The binder covers a patch of strands and loops on a CxxH/CxxC protein of the BA_5709 family from Bacillales, taking in the target's N-terminal stretch and the segments folded beside it. Every structure and binding outcome here comes from computation, and none has been measured.

Target sequence: MAWMLCKCGETLSTVQVPNEIELYVYTDFEMDEINAMEINDPLDIPDPERDVWRCPHCERIHVFDGDKVIKTYVLEEDEEEENGEK

Starting nanobody, numbered sequentially along its chain: QVQLVESGGGLVQAGGSLRLSCAASGSIDPNDVMGWYRQAPGKQRELVATIADDGQTNYADSVKGRFTISRDNAKNTVYLQMNSLKPEDTAVYYCRHVDLGKKDNEQYWGQGTQVTVSS

Predicted structure:
């Protein structure tokens, strides 16, 4: 169980199970390895290499190596929409 | 370790202005959020405003249009310009710094500065 503050001001927490924060994201290479395994129980599916969290407020995607944030992706903004609001 | 020093609080008449400052010192991560929270007597601490290292701001609805948060990254200082002050803005204002480098963010709080708005 862990948490972080998103730059939009939202607190992201994984205390609840299930939660709206954690995404289970596998590369195609990871899926190829999984498909070659003999899996009889969903609990035997290995975790993805990277933890990925999505902020439900601003839709930022945070990618982790262990506990460390290694990349944050930000939703692209529409320049026309920003100008119209001003 | 981060230390936060607040200044700029005081007594002001309704409709007046104050500017709060919070200087951060120590091992400051460039990936961070700084902000202001307040606590009135008998109430829970509430968000006032935040500003991330990239300049993204977030305001409580009750202060939008009246308060402006800004920062000087070279001085590691955050400011809160408070205009059109109301008696309901009376509270202890706390500075907060949050290091965003890893899960379970390290966070630091200042001692607080009193703002009192008289009618």
């Amino acid at each position: 169980m862990a948490w972080m503050l998103c730059k939009c001001g939202e607190t992201l927490s994984t205390v609840q199970v299930p939660n709206e924060i954690e995404l289970y994201v596998y590369t195609d290479f990871e899926m190829d390895e999984i498909n070659a395994m003999e899996i009889n129980d969903p609990l035997d599916i290995p975790d993805p290499e990277r933890d990925v969290w999505r902020c439900p407020h601003c839709e930022r995607i945070h990618v982790f190596d262990g506990d460390k944030v290694i990349k944050t992706y930000v939703l692209e903004e529409d320049e026309e929409e920003e100008n119209g609001e001003k | 370790q981060v230390q936060l020093v607040e200044s700029g609080g005081g007594l002001v008449q309704a409709g007046g202005s104050l500017r709060l400052s919070c200087a951060a010192s120590g091992s400051i991560d460039p990936n961070d959020v700084m902000g202001w929270y307040r606590q009135a007597p008998g109430k829970q601490r509430e968000l006032v405003a935040t500003i991330a290292d990239d300049g993204q701001t977030n305001y409580a609805d009750s202060v939008k249009g009246r308060f402006t948060i800004s920062r000087d990254n070279a001085k590691n200082t955050v400011y809160l310009q408070m205009n059109s002050l109301k008696p309901e803005d009376t509270a202890v204002y706390y500075c907060r710094h949050v290091d965003l480098g890893k899960k379970d963010n390290e966070q630091y709080w200042g001692q607080g500065t009193q703002v009192t708005v008289s009618s």

At the start, the binder's CDR1 and CDR2 loops gather around target K7, which forms a salt bridge with binder D53. CDR3 makes backbone hydrogen bonds with target W3, D67 and V69, while binder K103 lies against target W53 and F64 and pairs with target D51. Each candidate is built on the best design so far.

The predicted grip of the V33->L variant on the target loosens. In CDR1, V33 rests against target L5 and K7, whereas the leucine variant cannot be placed reliably. The longer side chain may not fit this space.

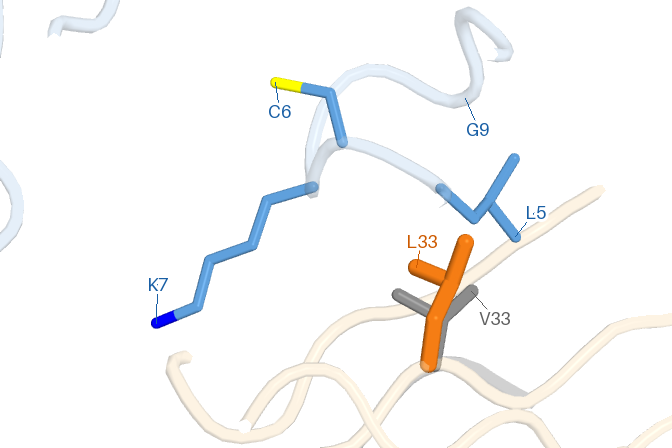
Binder V33->L beside target L5, C6, K7 and G9, with the old side chain gray, the new one orange and target residues blue. The close-ups each come from a single predicted structure, whose polar contacts are dashed; the discussion ignores those that don't recur across predictions.

With N31->S/D104->W included, the binder is expected to underperform the best design so far. N31 in CDR1 hydrogen-bonds to target K7, and D104 in CDR3 to both the backbone and side chain of target W3. No dependable complex emerges for the variant, and either mutation could be responsible.

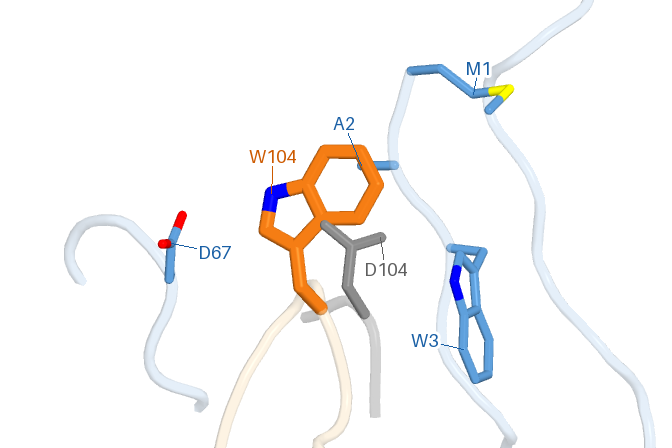
Binder D104->W with target M1, A2, W3 and D67.

A quick pass on Q56->W/N105->M suggests no real change in predicted binding. In CDR2, position 56 trades a hydrogen bond to target R60 for contact with target C8. In CDR3, methionine lies along target W3, M4 and L5 but lacks asparagine's bond to the L5 backbone. Binder D54 gains a salt bridge to target R60, while binder N58 loses its bond to target C8. Gains and losses may cancel, and the pair is not kept.

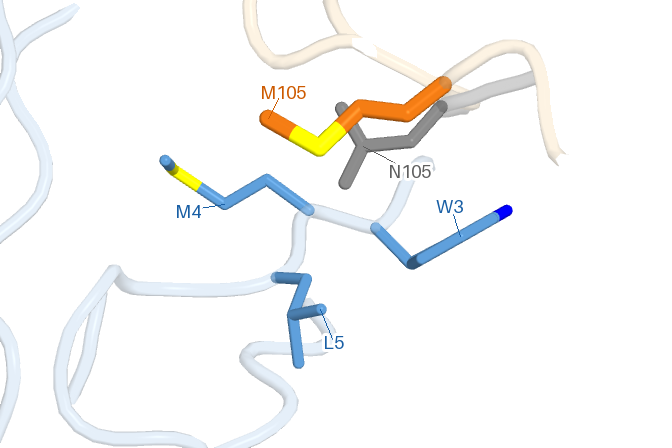
Binder N105->M with target W3, M4 and L5.

The D104->T variant's modelled binding falls short of the best design so far. Threonine is uncharged and branches near the backbone, so it may not reproduce aspartate's hydrogen bonds to target W3, though its own contacts are uncertain.

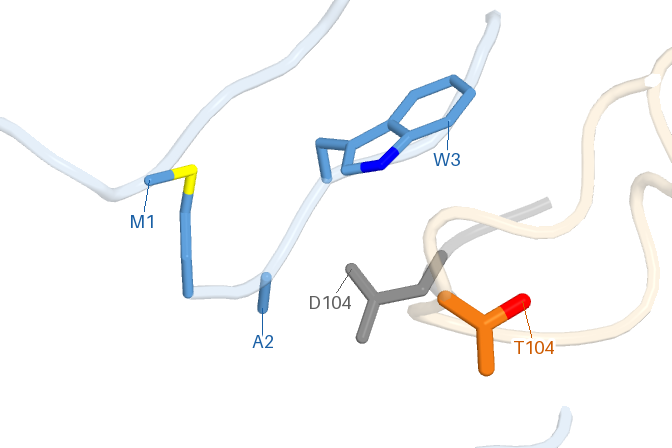
Binder D104->T with target M1, A2 and W3.

Against the best design so far, the N105->W variant loses on predicted affinity. Asparagine fits against target W3 and M4 and bonds to the backbone of target L5. The variant has no trustworthy pose, perhaps because the rigid indole ring is hard to accommodate.

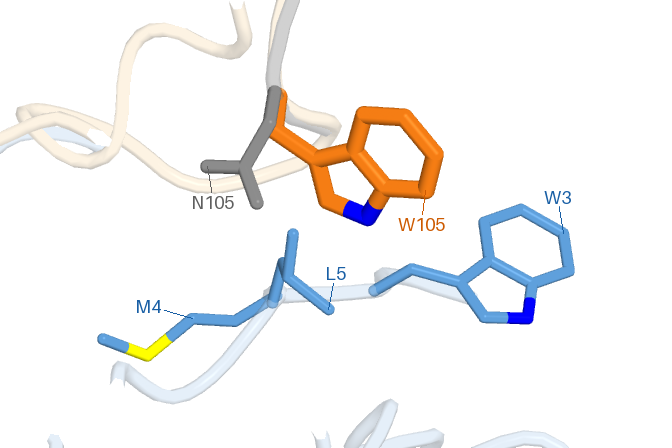
Binder N105->W with target W3, M4 and L5.

Basically, N58->K pushes predicted binding upward. This CDR2 position gives up a hydrogen bond to the backbone of target C8, but lysine lies over target G9 and forms a salt bridge with target E10. Binder Q56 also settles against target C8. A long, positive side chain reaching an acidic partner is the likely benefit, and the mutation is carried forward.

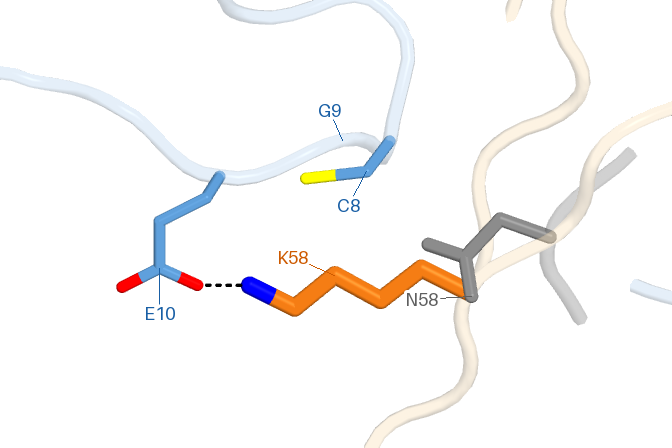
Binder N58->K with target C8, G9 and E10.

The computed grip of the A52->W variant loosens sharply. Alanine's methyl group in CDR2 sits directly against target K7, and with tryptophan there the binder has no clear placement. A large ring probably crowds that lysine.

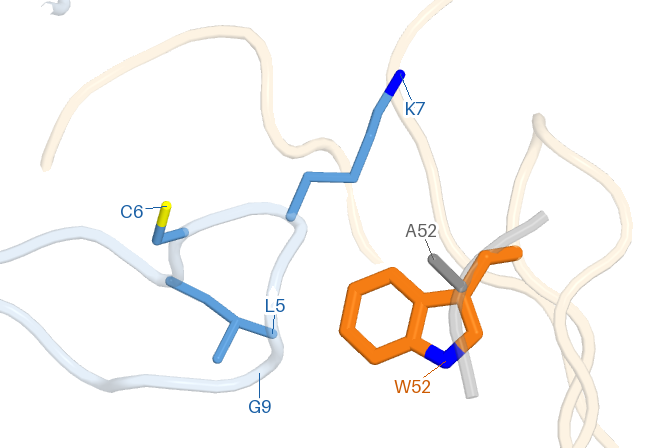
Binder A52->W with target L5, C6, K7 and G9.

As long as D54->H is included, the binder is predicted to trail the best design so far by a wide margin. D54 in CDR2 only grazes target K7, and the histidine variant's pose is unresolved, so contacts do not explain the drop. Negative charge near target K7 and R60 may matter.

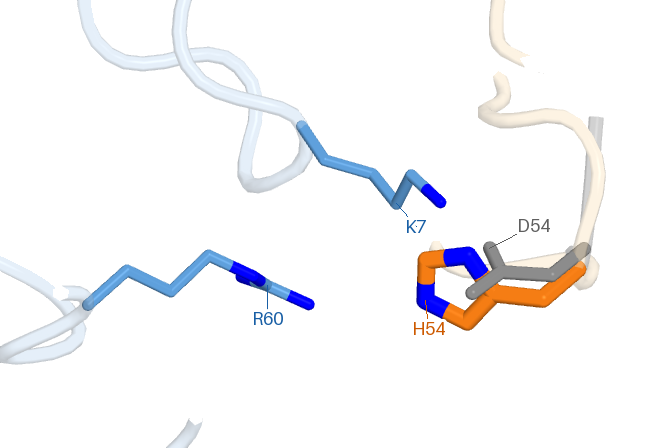
Binder D54->H with target K7 and R60.

A quick look at G55->T suggests that it badly hurts predicted binding. This CDR2 glycine has no lasting contact with the target, and the variant yields no reliable complex. Glycine allows backbone angles that threonine resists, so the loop's shape may be at stake.

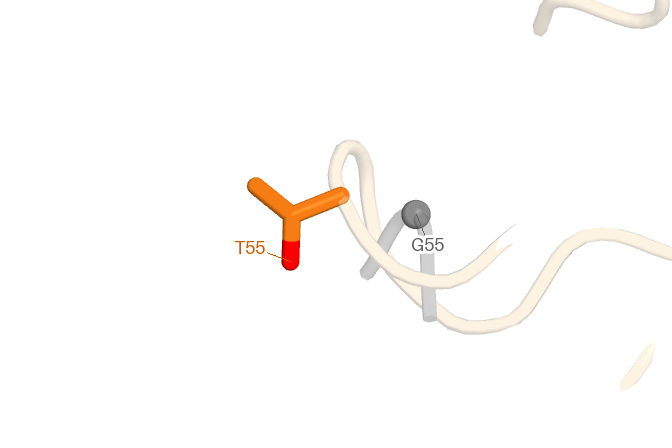
Binder G55->T, with no target residue near enough to be drawn.

The K102->E variant's modelled binding outperforms the best design so far. Lysine at this CDR3 position merely brushes target M4, D67, K68 and V69, whereas glutamate rests against K68. No salt bridge appears, but reversing the charge plausibly suits that positive neighbor. Binder V98 gains contact with target W3, while binder N31, Q56 and N105 let go of target K7, C8 and W3, respectively. The mutation is kept.

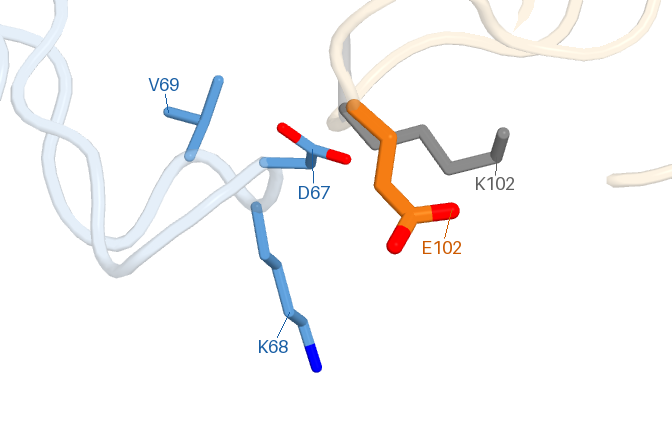
Binder K102->E with target D67, K68 and V69.

Against the best design so far, D29->S/L100->F/E106->P wins on predicted affinity. In CDR3, L100 touches target L5 and K7, while phenylalanine spans target M4, K7 and H62. Binder N31 and Q56 regain their contacts with target K7 and C8. Binder positions 29 in CDR1 and 106 in CDR3 make no steady contact before or after. The broader ring is a tempting explanation, but removing charges or stiffening the loop with proline could also contribute. All three go forward.

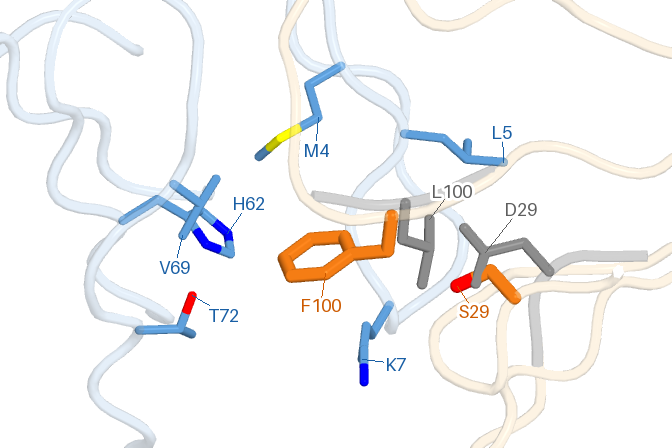
Binder L100->F and D29->S, shown with target M4, L5, K7, H62, V69 and T72.

In short, D53->N/F100->L/K103->M pushes computed binding far downward. The mutations remove the charge that pairs binder D53 with target K7, the ring that meets target H62, and the charge that now links binder K103 to target D51 and D67. Lost salt bridges are a plausible cause, but the variant has no credible pose and the effects cannot be separated.

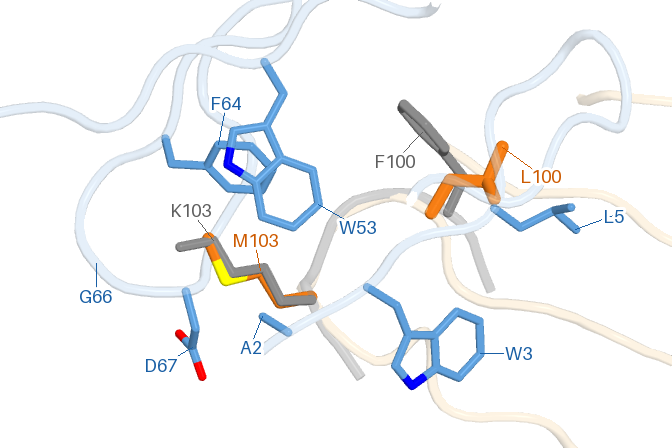
Binder K103->M and F100->L with target A2, W3, L5, W53, F64, G66 and D67.

The predicted grip of the Q56->I variant neither tightens nor loosens. Glutamine touches target C8 and hydrogen-bonds to target R60, while isoleucine only skims them and target K7. That bond appears dispensable, as the earlier candidate with tryptophan here also hints. Glutamine stays.

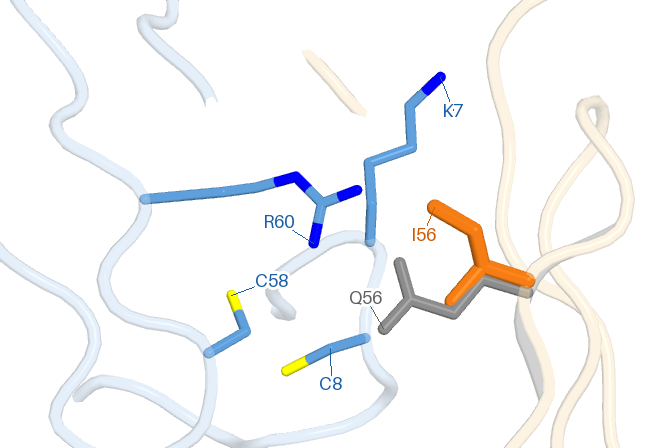
Binder Q56->I with target K7, C8, C58 and R60.

With D54->P/F100->H/D104->N included, the binder is expected to fall far behind the best design so far. Proline loses aspartate's faint contact with target K7 and R60. Histidine keeps target M4 and K7, exchanges target H62 for C6, and bonds to the backbone of target L5. Asparagine retains the bonds to the backbone of target W3 but not the one to its side chain, and binder Q56 leaves target C8. Much of the interface survives, so lost negative charge or a distorted CDR2 may matter, though no single mutation can be blamed.

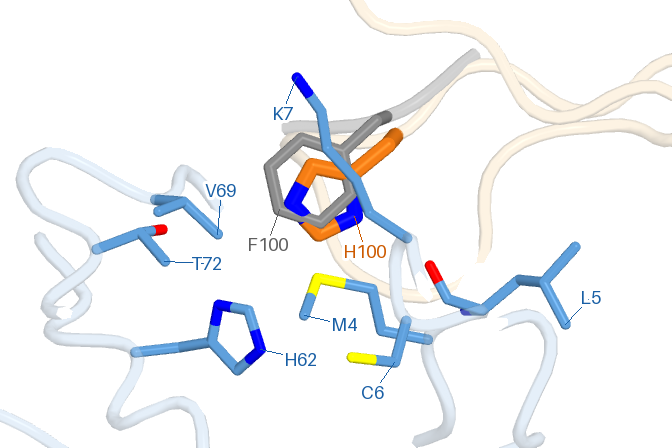
Binder F100->H with target M4, L5, C6, K7, H62, V69 and T72.

A quick pass on K58->R/Q107->E suggests that it helps predicted binding. Arginine keeps lysine's salt bridge to target E10 and its contact with target C8, and meets target H57 in place of G9. In CDR3, glutamate gives up glutamine's contact with target W3. Binder V33 and F100 gain contact with target K7 and V69, respectively, while binder Q56 leaves target C8 and binder D104 loses its bond to the side chain of target W3. Arginine's broad, flat tip may suit this site, but neither mutation is tested alone. Both are kept.

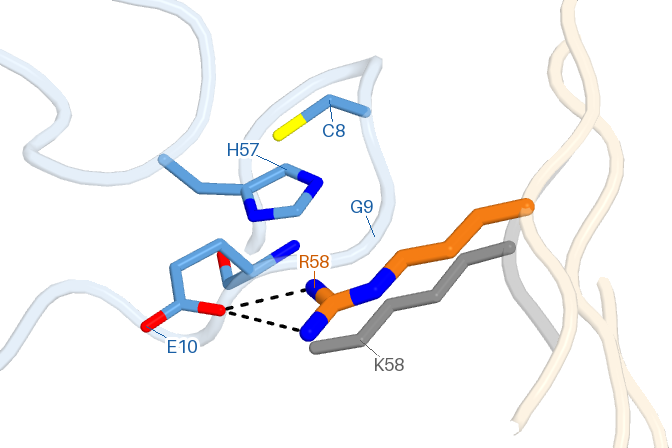
Binder K58->R with target C8, G9, E10 and H57.

On this updated background, the N105->W variant's modelled binding greatly underperforms the best design so far. Asparagine now makes only glancing contact with target W3, as does tryptophan, so contacts leave the loss unexplained. The bulky ring might disturb CDR3 itself.

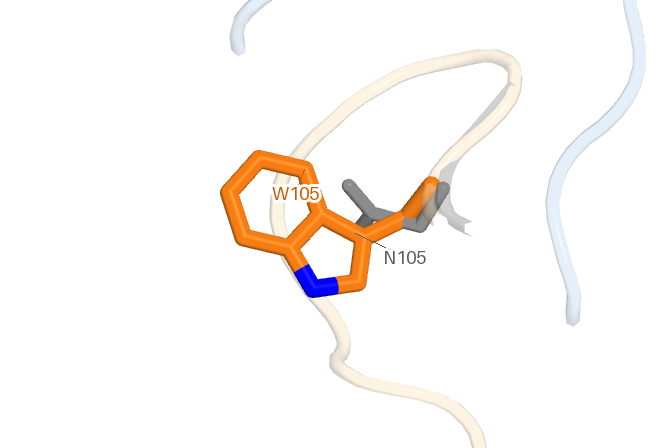
Binder N105->W, with no target residue close enough to appear.

Against the best design so far, the D104->L variant loses on computed affinity. Leucine still lies against target A2 and W3 and preserves the backbone pairing, but its side chain cannot hydrogen-bond to the W3 backbone. Every candidate replacing this aspartate fares worse, which suggests a preference for a small, acidic group.

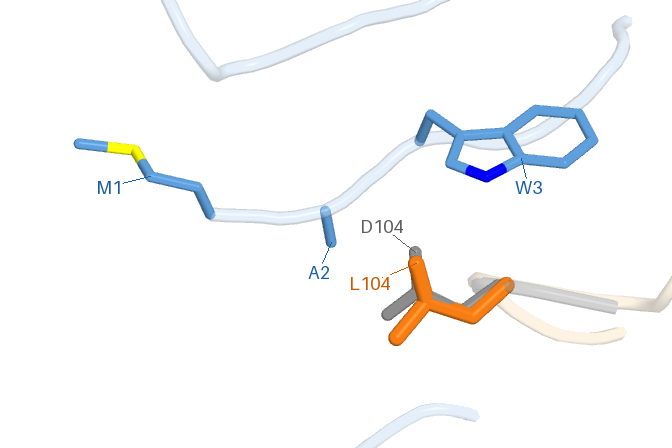
Binder D104->L with target M1, A2 and W3.

Basically, T50->G pushes predicted binding downward. Threonine in CDR2 rests on target G9, and glycine has no side chain to maintain that contact. It may leave a gap or make the binder's backbone too flexible.

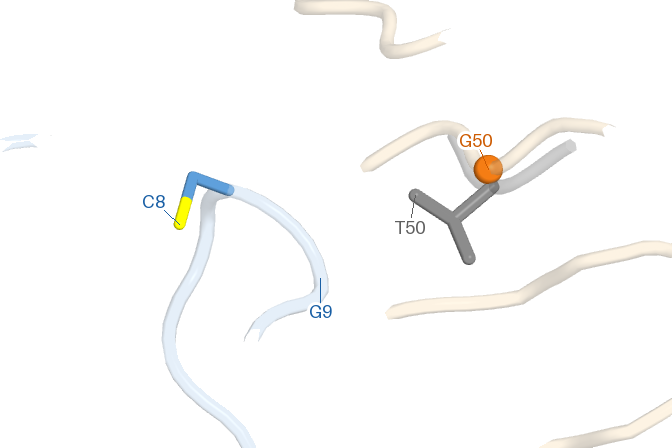
Binder T50->G with target C8 and G9.

The modelled grip of the V98->S variant loosens. Valine in CDR3 touches target W3 and L5, while serine reaches only L5. A smaller, polar side chain probably covers this hydrophobic patch less well.

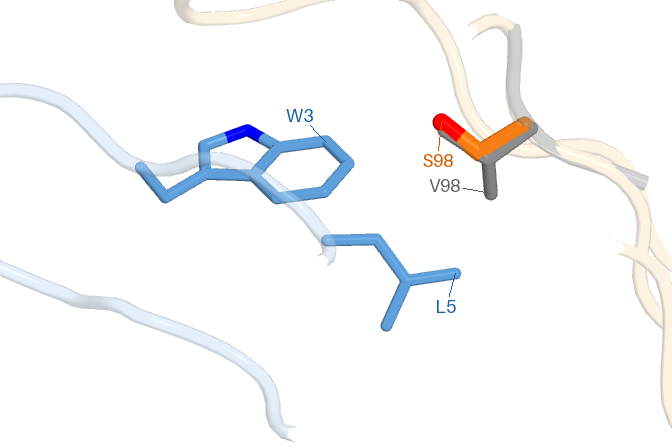
Binder V98->S with target W3 and L5.

The best design overall carries D29->S/N58->R/L100->F/K102->E/E106->P/Q107->E. It is predicted to bind far better than the starting nanobody, and its interface is modelled with confidence.

Final sequence: QVQLVESGGGLVQAGGSLRLSCAASGSISPNDVMGWYRQAPGKQRELVATIADDGQTRYADSVKGRFTISRDNAKNTVYLQMNSLKPEDTAVYYCRHVDFGEKDNPEYWGQGTQVTVSS

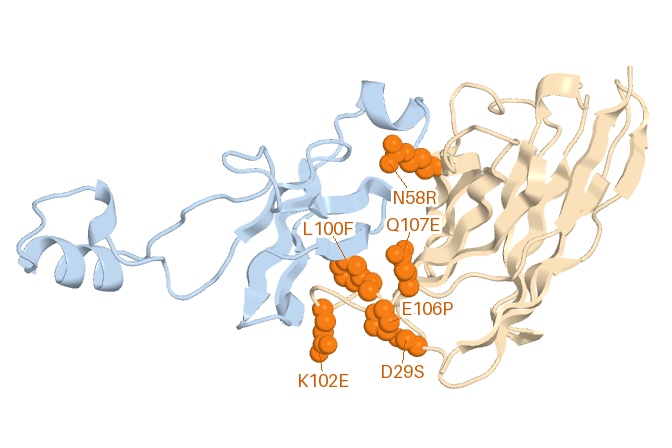
The whole final complex, with the target pale blue, the binder pale orange and side chains that differ from the start as orange spheres.

For this target, the predictions favor a binder that matches charges around a closely fitted center. That means an acid at binder position 53 for target K7, lysine at 103 for target D51, and a long, positive side chain at 58 for target E10. Glutamate is preferred to lysine at binder position 102, beside target K68. The favored CDR3 keeps its backbone bonds to target W3, D67 and V69, with aspartate at binder position 104.

For packing, the predictions favor compact side chains at binder V33, T50, A52 and V98, and possibly phenylalanine at 100, whose support comes only from combined mutations. Binder position 56 appears tolerant. The changes to avoid in the binder are extra bulk at 33 or 52, tryptophan at 105, trimming 50 or 98, and replacing D54 or G55, which seem to matter despite having little direct contact with the target.